User: The UPF0102 protein AVL61_04140 from Micrococcaceae offers a strand edge with backbone groups to pair, flanked by greasy side chains and glutamates. How can one small binder satisfy all three?

Target: MGARPGSRRGPSGRRRPVSEELGARGERLAAAHLEARGYRVLARNWRALPSRDGLRGEADLVAEHDGRVVVVEVKTRSSLRYGHPLESITRQKIVRLHRLAAAWARAHGRDPRVIRVDAVAITFAHDGVPEIEVLRQIQ

Starting minibinder: PPPEPTREERRLARLYIRARAAGLPPRVYRQLFRRWLRARRRNGNAGVATYDFSEEEEGDEEILEELLQ

Model: The starting design pairs its own strand with target Ile132, Val134 and Arg136, and lays two helices over the neighbouring surface. All structures and binding outcomes here are computed, with no measurements behind them. Each step makes replacements in the running best binder, and only improvements carry forward.

User: Tell me plainly whether I17K/Y51F helps or harms predicted binding.

Model: It harms, and no reliable pose emerges. Binder Ile17 had packed against target Leu135 and Ile138, and binder Tyr51 against target Glu133. A charge on that greasy patch may be costly, but the lost hydroxyl could also matter.

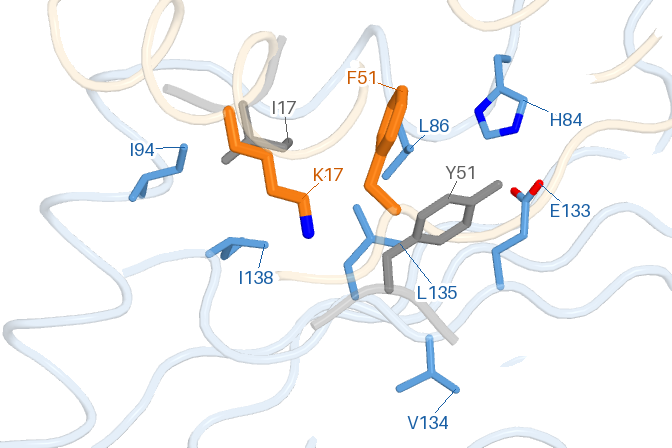
I17K/Y51F overlaid on the earlier pose near target Glu133, Leu135 and Ile138, with old side chains gray, new ones orange and target residues blue. Throughout, dashed lines are the polar contacts of just the one model drawn; the description keeps to bonds found in a majority of the models.

User: Assume I17R/D52E is introduced. Is binding predicted to drop?

Model: Yes, it's predicted to drop, and the placement is uncertain. Binder position 17 again gains a charge, while Asp52, which lay against target Arg136, lengthens. Neither replacement can be blamed alone.

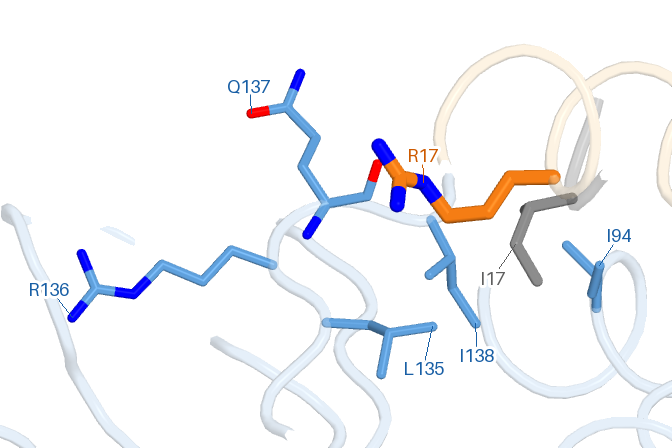
I17R overlaid on the earlier pose near target Leu135 and Ile138.

User: Suppose someone swaps in W36F/R40W. Is that an upgrade?

Model: No, more of a wash in the prediction. Binder Phe36 still touches target His84 and Leu86. Binder Trp40 trades salt bridges with target Glu131 and Glu133 for packing against target Leu80 and His84, and added packing elsewhere may help compensate.

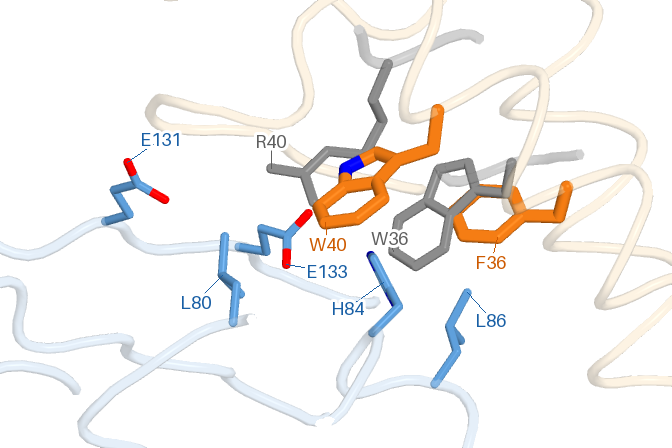
W36F/R40W near target Leu80, His84, Leu86, Glu131 and Glu133.

User: What's the binding outcome of P3R?

Model: A large predicted improvement, giving a new running best. Binder Pro3, in a loop, had no lasting target contact. Arginine forms a salt bridge with target Glu133, plausibly exploiting the acidic surface.

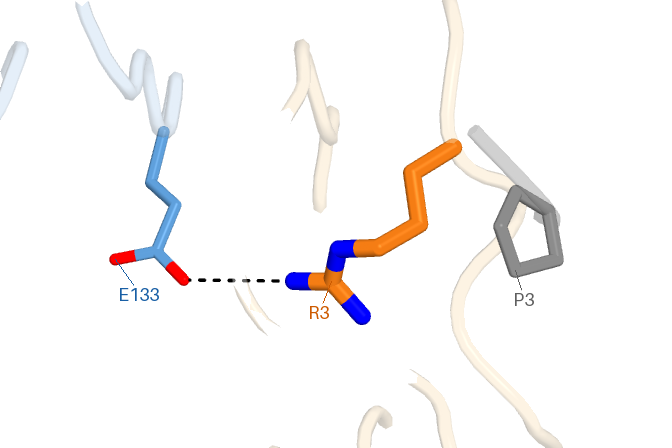
P3R beside target Glu133.

User: Is the R40A variant predicted to be the better binder?

Model: No, predicted far worse. Alanine cannot reach from the binder's second helix to target Glu131 and Glu133, so both salt bridges vanish without the substitute packing that tryptophan offered.

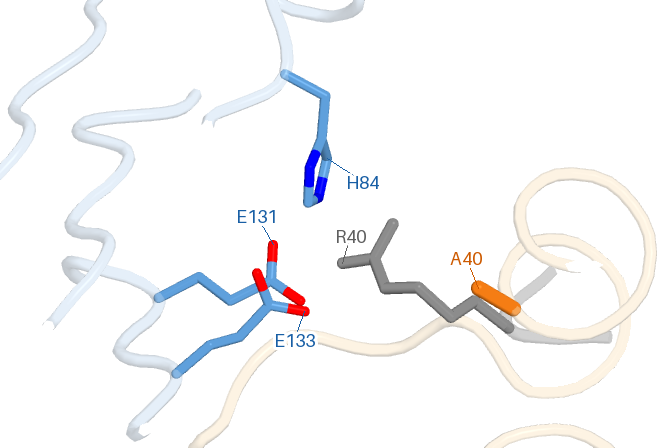
R40A near target His84, Glu131 and Glu133.

User: What's the verdict on L37H/Y51Q?

Model: Unfavourable, with much weaker predicted binding and no dependable pose. Binder Leu37 had touched target His84, and binder Tyr51 sat in the paired strand. Both become more polar, perhaps sacrificing packing.

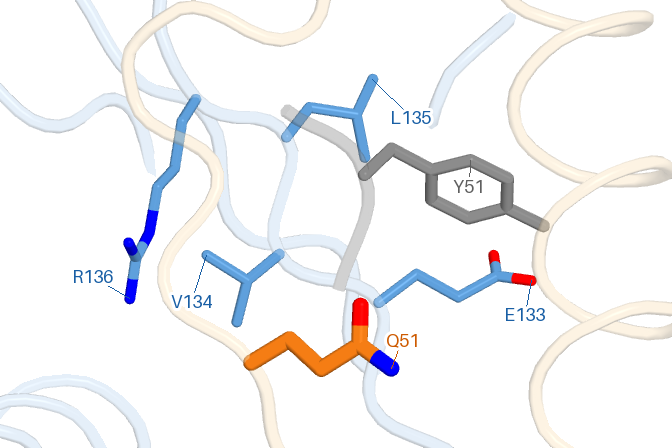
Y51Q overlaid on the earlier pose near target Glu133, Val134 and Arg136.

User: Does Y51W help or harm?

Model: It harms predicted binding greatly, leaving the pose unresolved. Tryptophan could in principle keep the backbone hydrogen bonds to target Val134 and Arg136, so its larger ring may simply fit badly.

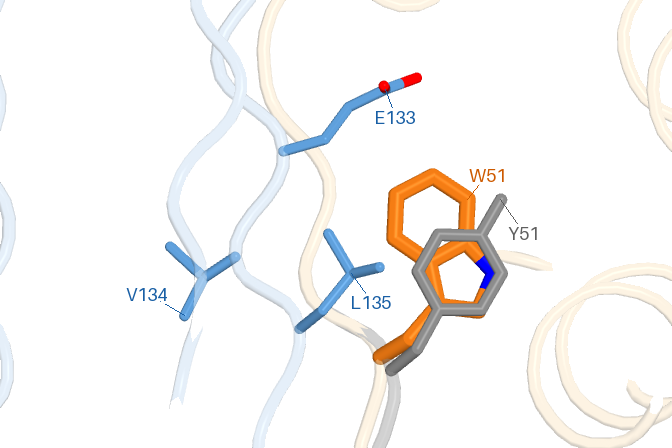
Y51W near target Glu133, Val134 and Leu135.

User: With Y16F/Y29W, is binding predicted to drop?

Model: No, it's predicted to rise, and both carry forward. Binder Phe16 loses tyrosine's hydrogen bond to the backbone of target Leu86 but still packs against that residue, a reasonable nonpolar match. Binder position 29 has no steady contact before or after. The credit cannot be divided.

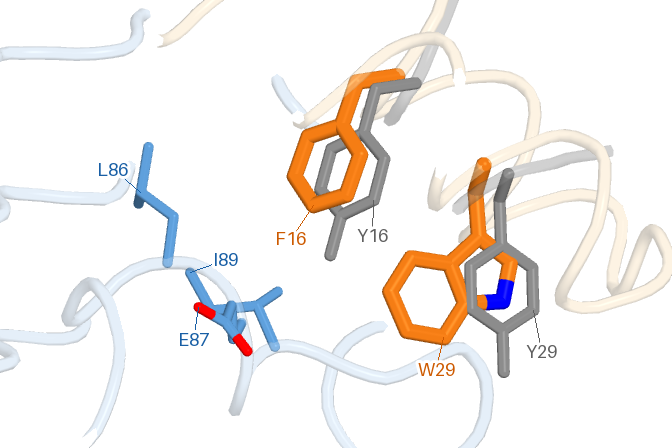
Y16F/Y29W with target Leu86, Glu87 and Ile89.

User: Would E61D be an upgrade?

Model: No, a predicted downgrade. Neither side chain engages the target from the binder's third helix, so contacts don't explain it.

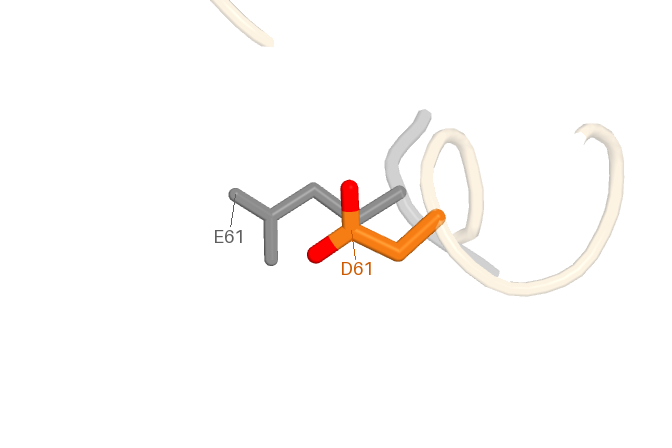
E61D, with no target residue close enough to draw.

User: What's the outcome of P1V?

Model: A reduction in predicted binding. The binder's first residue makes no steady contact either way. Binder Arg40 loses some packing against target Glu133, but the connection is unclear.

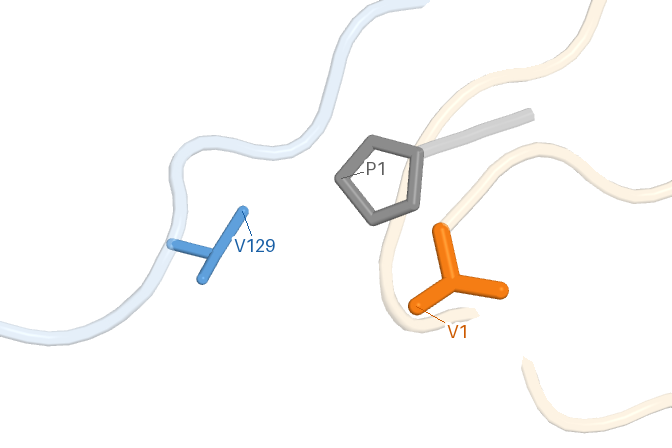
P1V with target Val129.

User: Is A21D predicted to bind better?

Model: No, predicted far worse, without a trustworthy pose. Binder Ala21 had hydrogen-bonded through its backbone to target Arg91. Despite that nearby positive charge, aspartate may be hard to accommodate, and it favors helices less than alanine does.

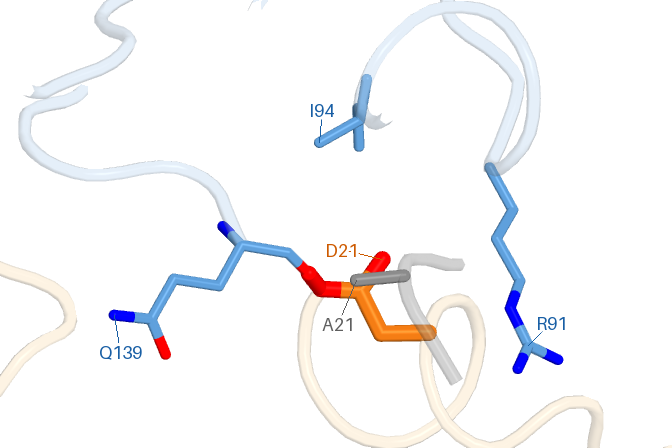
A21D near target Arg91, Ile94 and Gln139.

User: And the verdict on A13L?

Model: Favourable: predicted binding improves, and it joins the running best. Binder Ala13 had no steady contact, whereas leucine reaches from the first helix to target Leu86 and Leu135, probably burying more hydrophobic surface. Binder Phe53 meanwhile loses some packing.

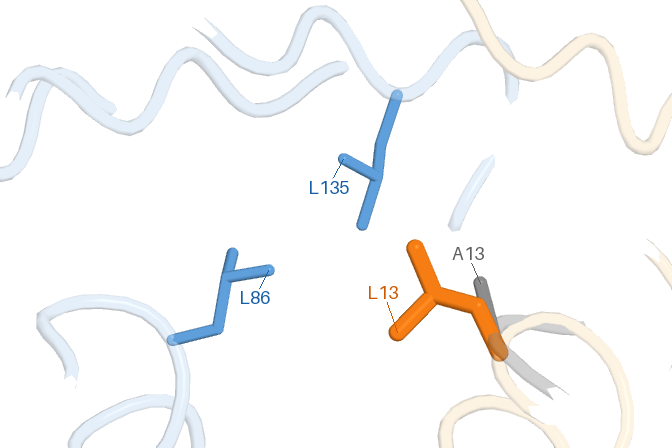
A13L beside target Leu86 and Leu135.

User: Plainly, does A22M help or harm?

Model: Neither, really, as modelled. Both residues hydrogen-bond to target Arg91 through the backbone, and the longer side chain adds no contact.

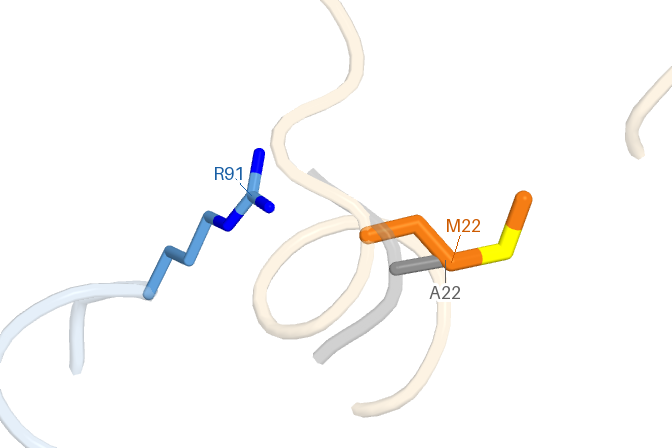
A22M beside target Arg91.

User: Assume A21D goes into this newer running best. Is binding predicted to drop?

Model: Yes, predicted to drop sharply. The backbone bond to target Arg91 survives, but binder Ile17 loses contact with target Leu135. The carboxylate may disturb the neighbouring hydrophobic packing.

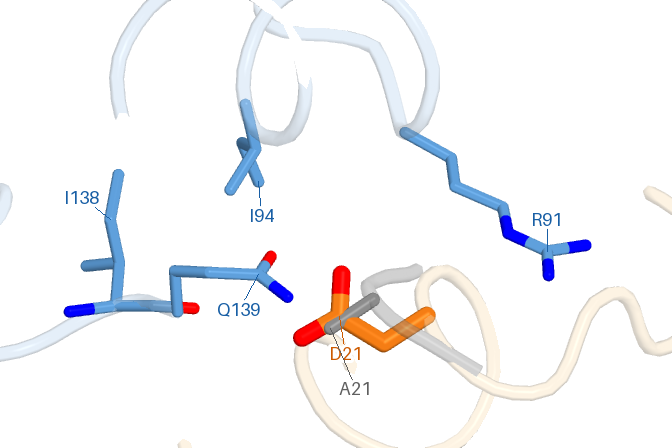
A21D near target Arg91, Ile94 and Ile138.

User: Suppose F33M/F53M is swapped in. An upgrade?

Model: Yes, a predicted upgrade, and both are kept. Binder Met53, just past the strand, retains its contact with target Leu135 and its backbone bond, adding packing against target Arg136, Gln137 and Ile138. Binder Met33 still touches target His84 and Glu87 but leaves Leu86. Flexible chains may fit better than rings, though neither replacement is tested alone.

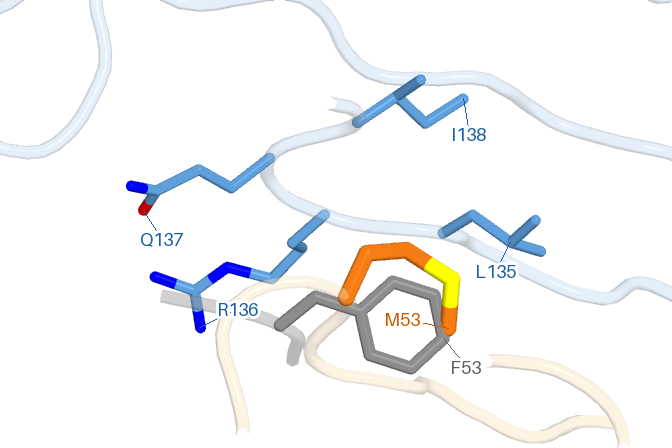
F53M near target Leu135, Arg136, Gln137 and Ile138.

User: What's the binding outcome of R20K/S54N?

Model: No meaningful predicted shift. Binder Lys20 preserves arginine's hydrogen bonds to the backbone of target Glu87 and Ile89, and binder Asn54 touches target Gln137 as serine did.

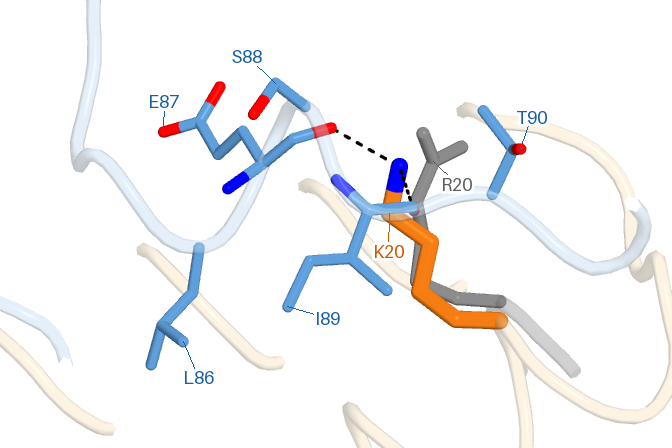
R20K near target Glu87, Ile89 and Thr90.

User: Is W29H predicted to be the better binder?

Model: No, predicted comparable. Binder Trp29 has come to rest against target Glu87 in the running best. Histidine gives up that contact, suggesting it contributes little.

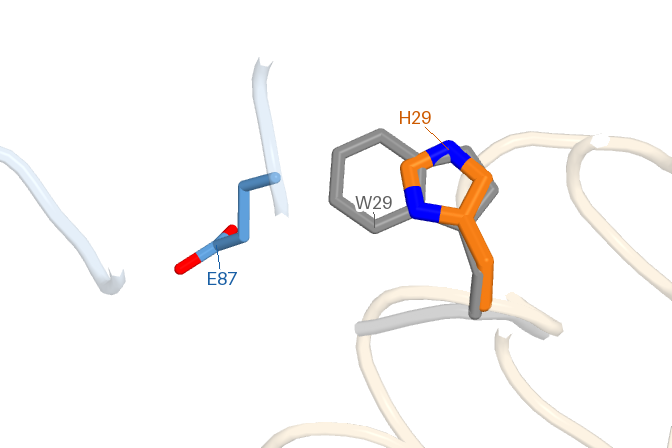
W29H beside target Glu87.

User: What's the verdict on R40H?

Model: Unfavourable, with weaker predicted binding. Shorter and mostly neutral, histidine hydrogen-bonds to target Glu131, apparently a poor substitute for salt bridges to both Glu131 and Glu133.

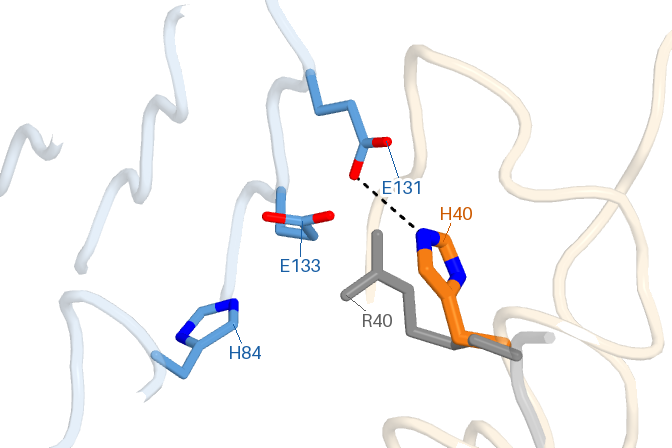
R40H near target His84, Glu131 and Glu133.

User: Tell me whether M53R helps or harms.

Model: It harms predicted binding severely. Binder Arg53 keeps the backbone bond to target Arg136 and gains a hydrogen bond to the backbone of target Gln139, but stops packing against target Leu135, Arg136 and Ile138. The polar gain seemingly cannot repay that loss.

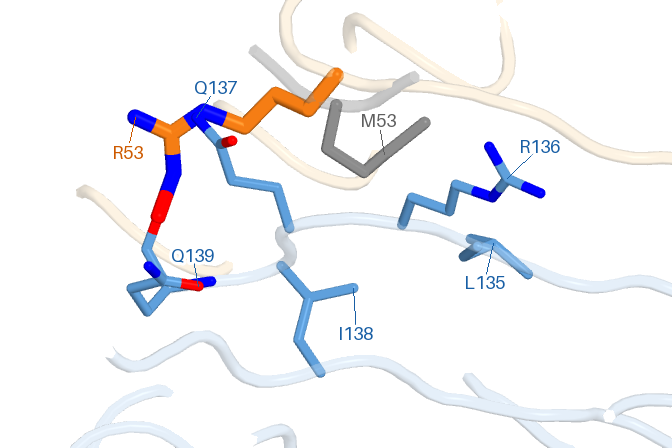
M53R near target Leu135, Arg136, Ile138 and Gln139.

User: Which design comes out best overall?

Model: The one carrying P3R/A13L/Y16F/Y29W/F33M/F53M, predicted to bind far better than the start, with a confidently modelled interface.

Its sequence: PPREPTREERRLLRLFIRARAAGLPPRVWRQLMRRWLRARRRNGNAGVATYDMSEEEEGDEEILEELLQ

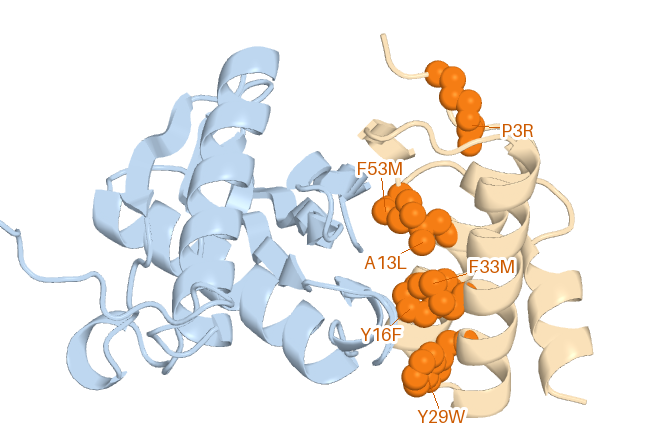
The whole final complex, with the target pale blue, the binder pale orange and side chains that differ from the start as orange spheres.

User: So what does this target want from a binder?

Model: The predictions favor backbone pairing from binder positions 47, 49, 51 and 53 along the target's strand edge, with nonpolar cover beside it. Binder Leu13, Phe16, Ile17 and Met53 supply that cover over target Leu86, Leu135 and Ile138, while binder Met33 and Trp36 rest on target His84.

They also favor well-placed positive charge: arginine at binder position 40 for target Glu131 and Glu133, and arginine or lysine at binder position 20 for the target's backbone. Binder Arg3 brings a large predicted gain, although its salt bridge is not among the final contacts.

On the binder, they favor keeping Ala21 and Tyr51, and avoiding aspartate at 21, tryptophan at 51, alanine or histidine at 40, and arginine at 53. Positive charge at 17 also looks unwelcome, though that evidence comes only from paired replacements.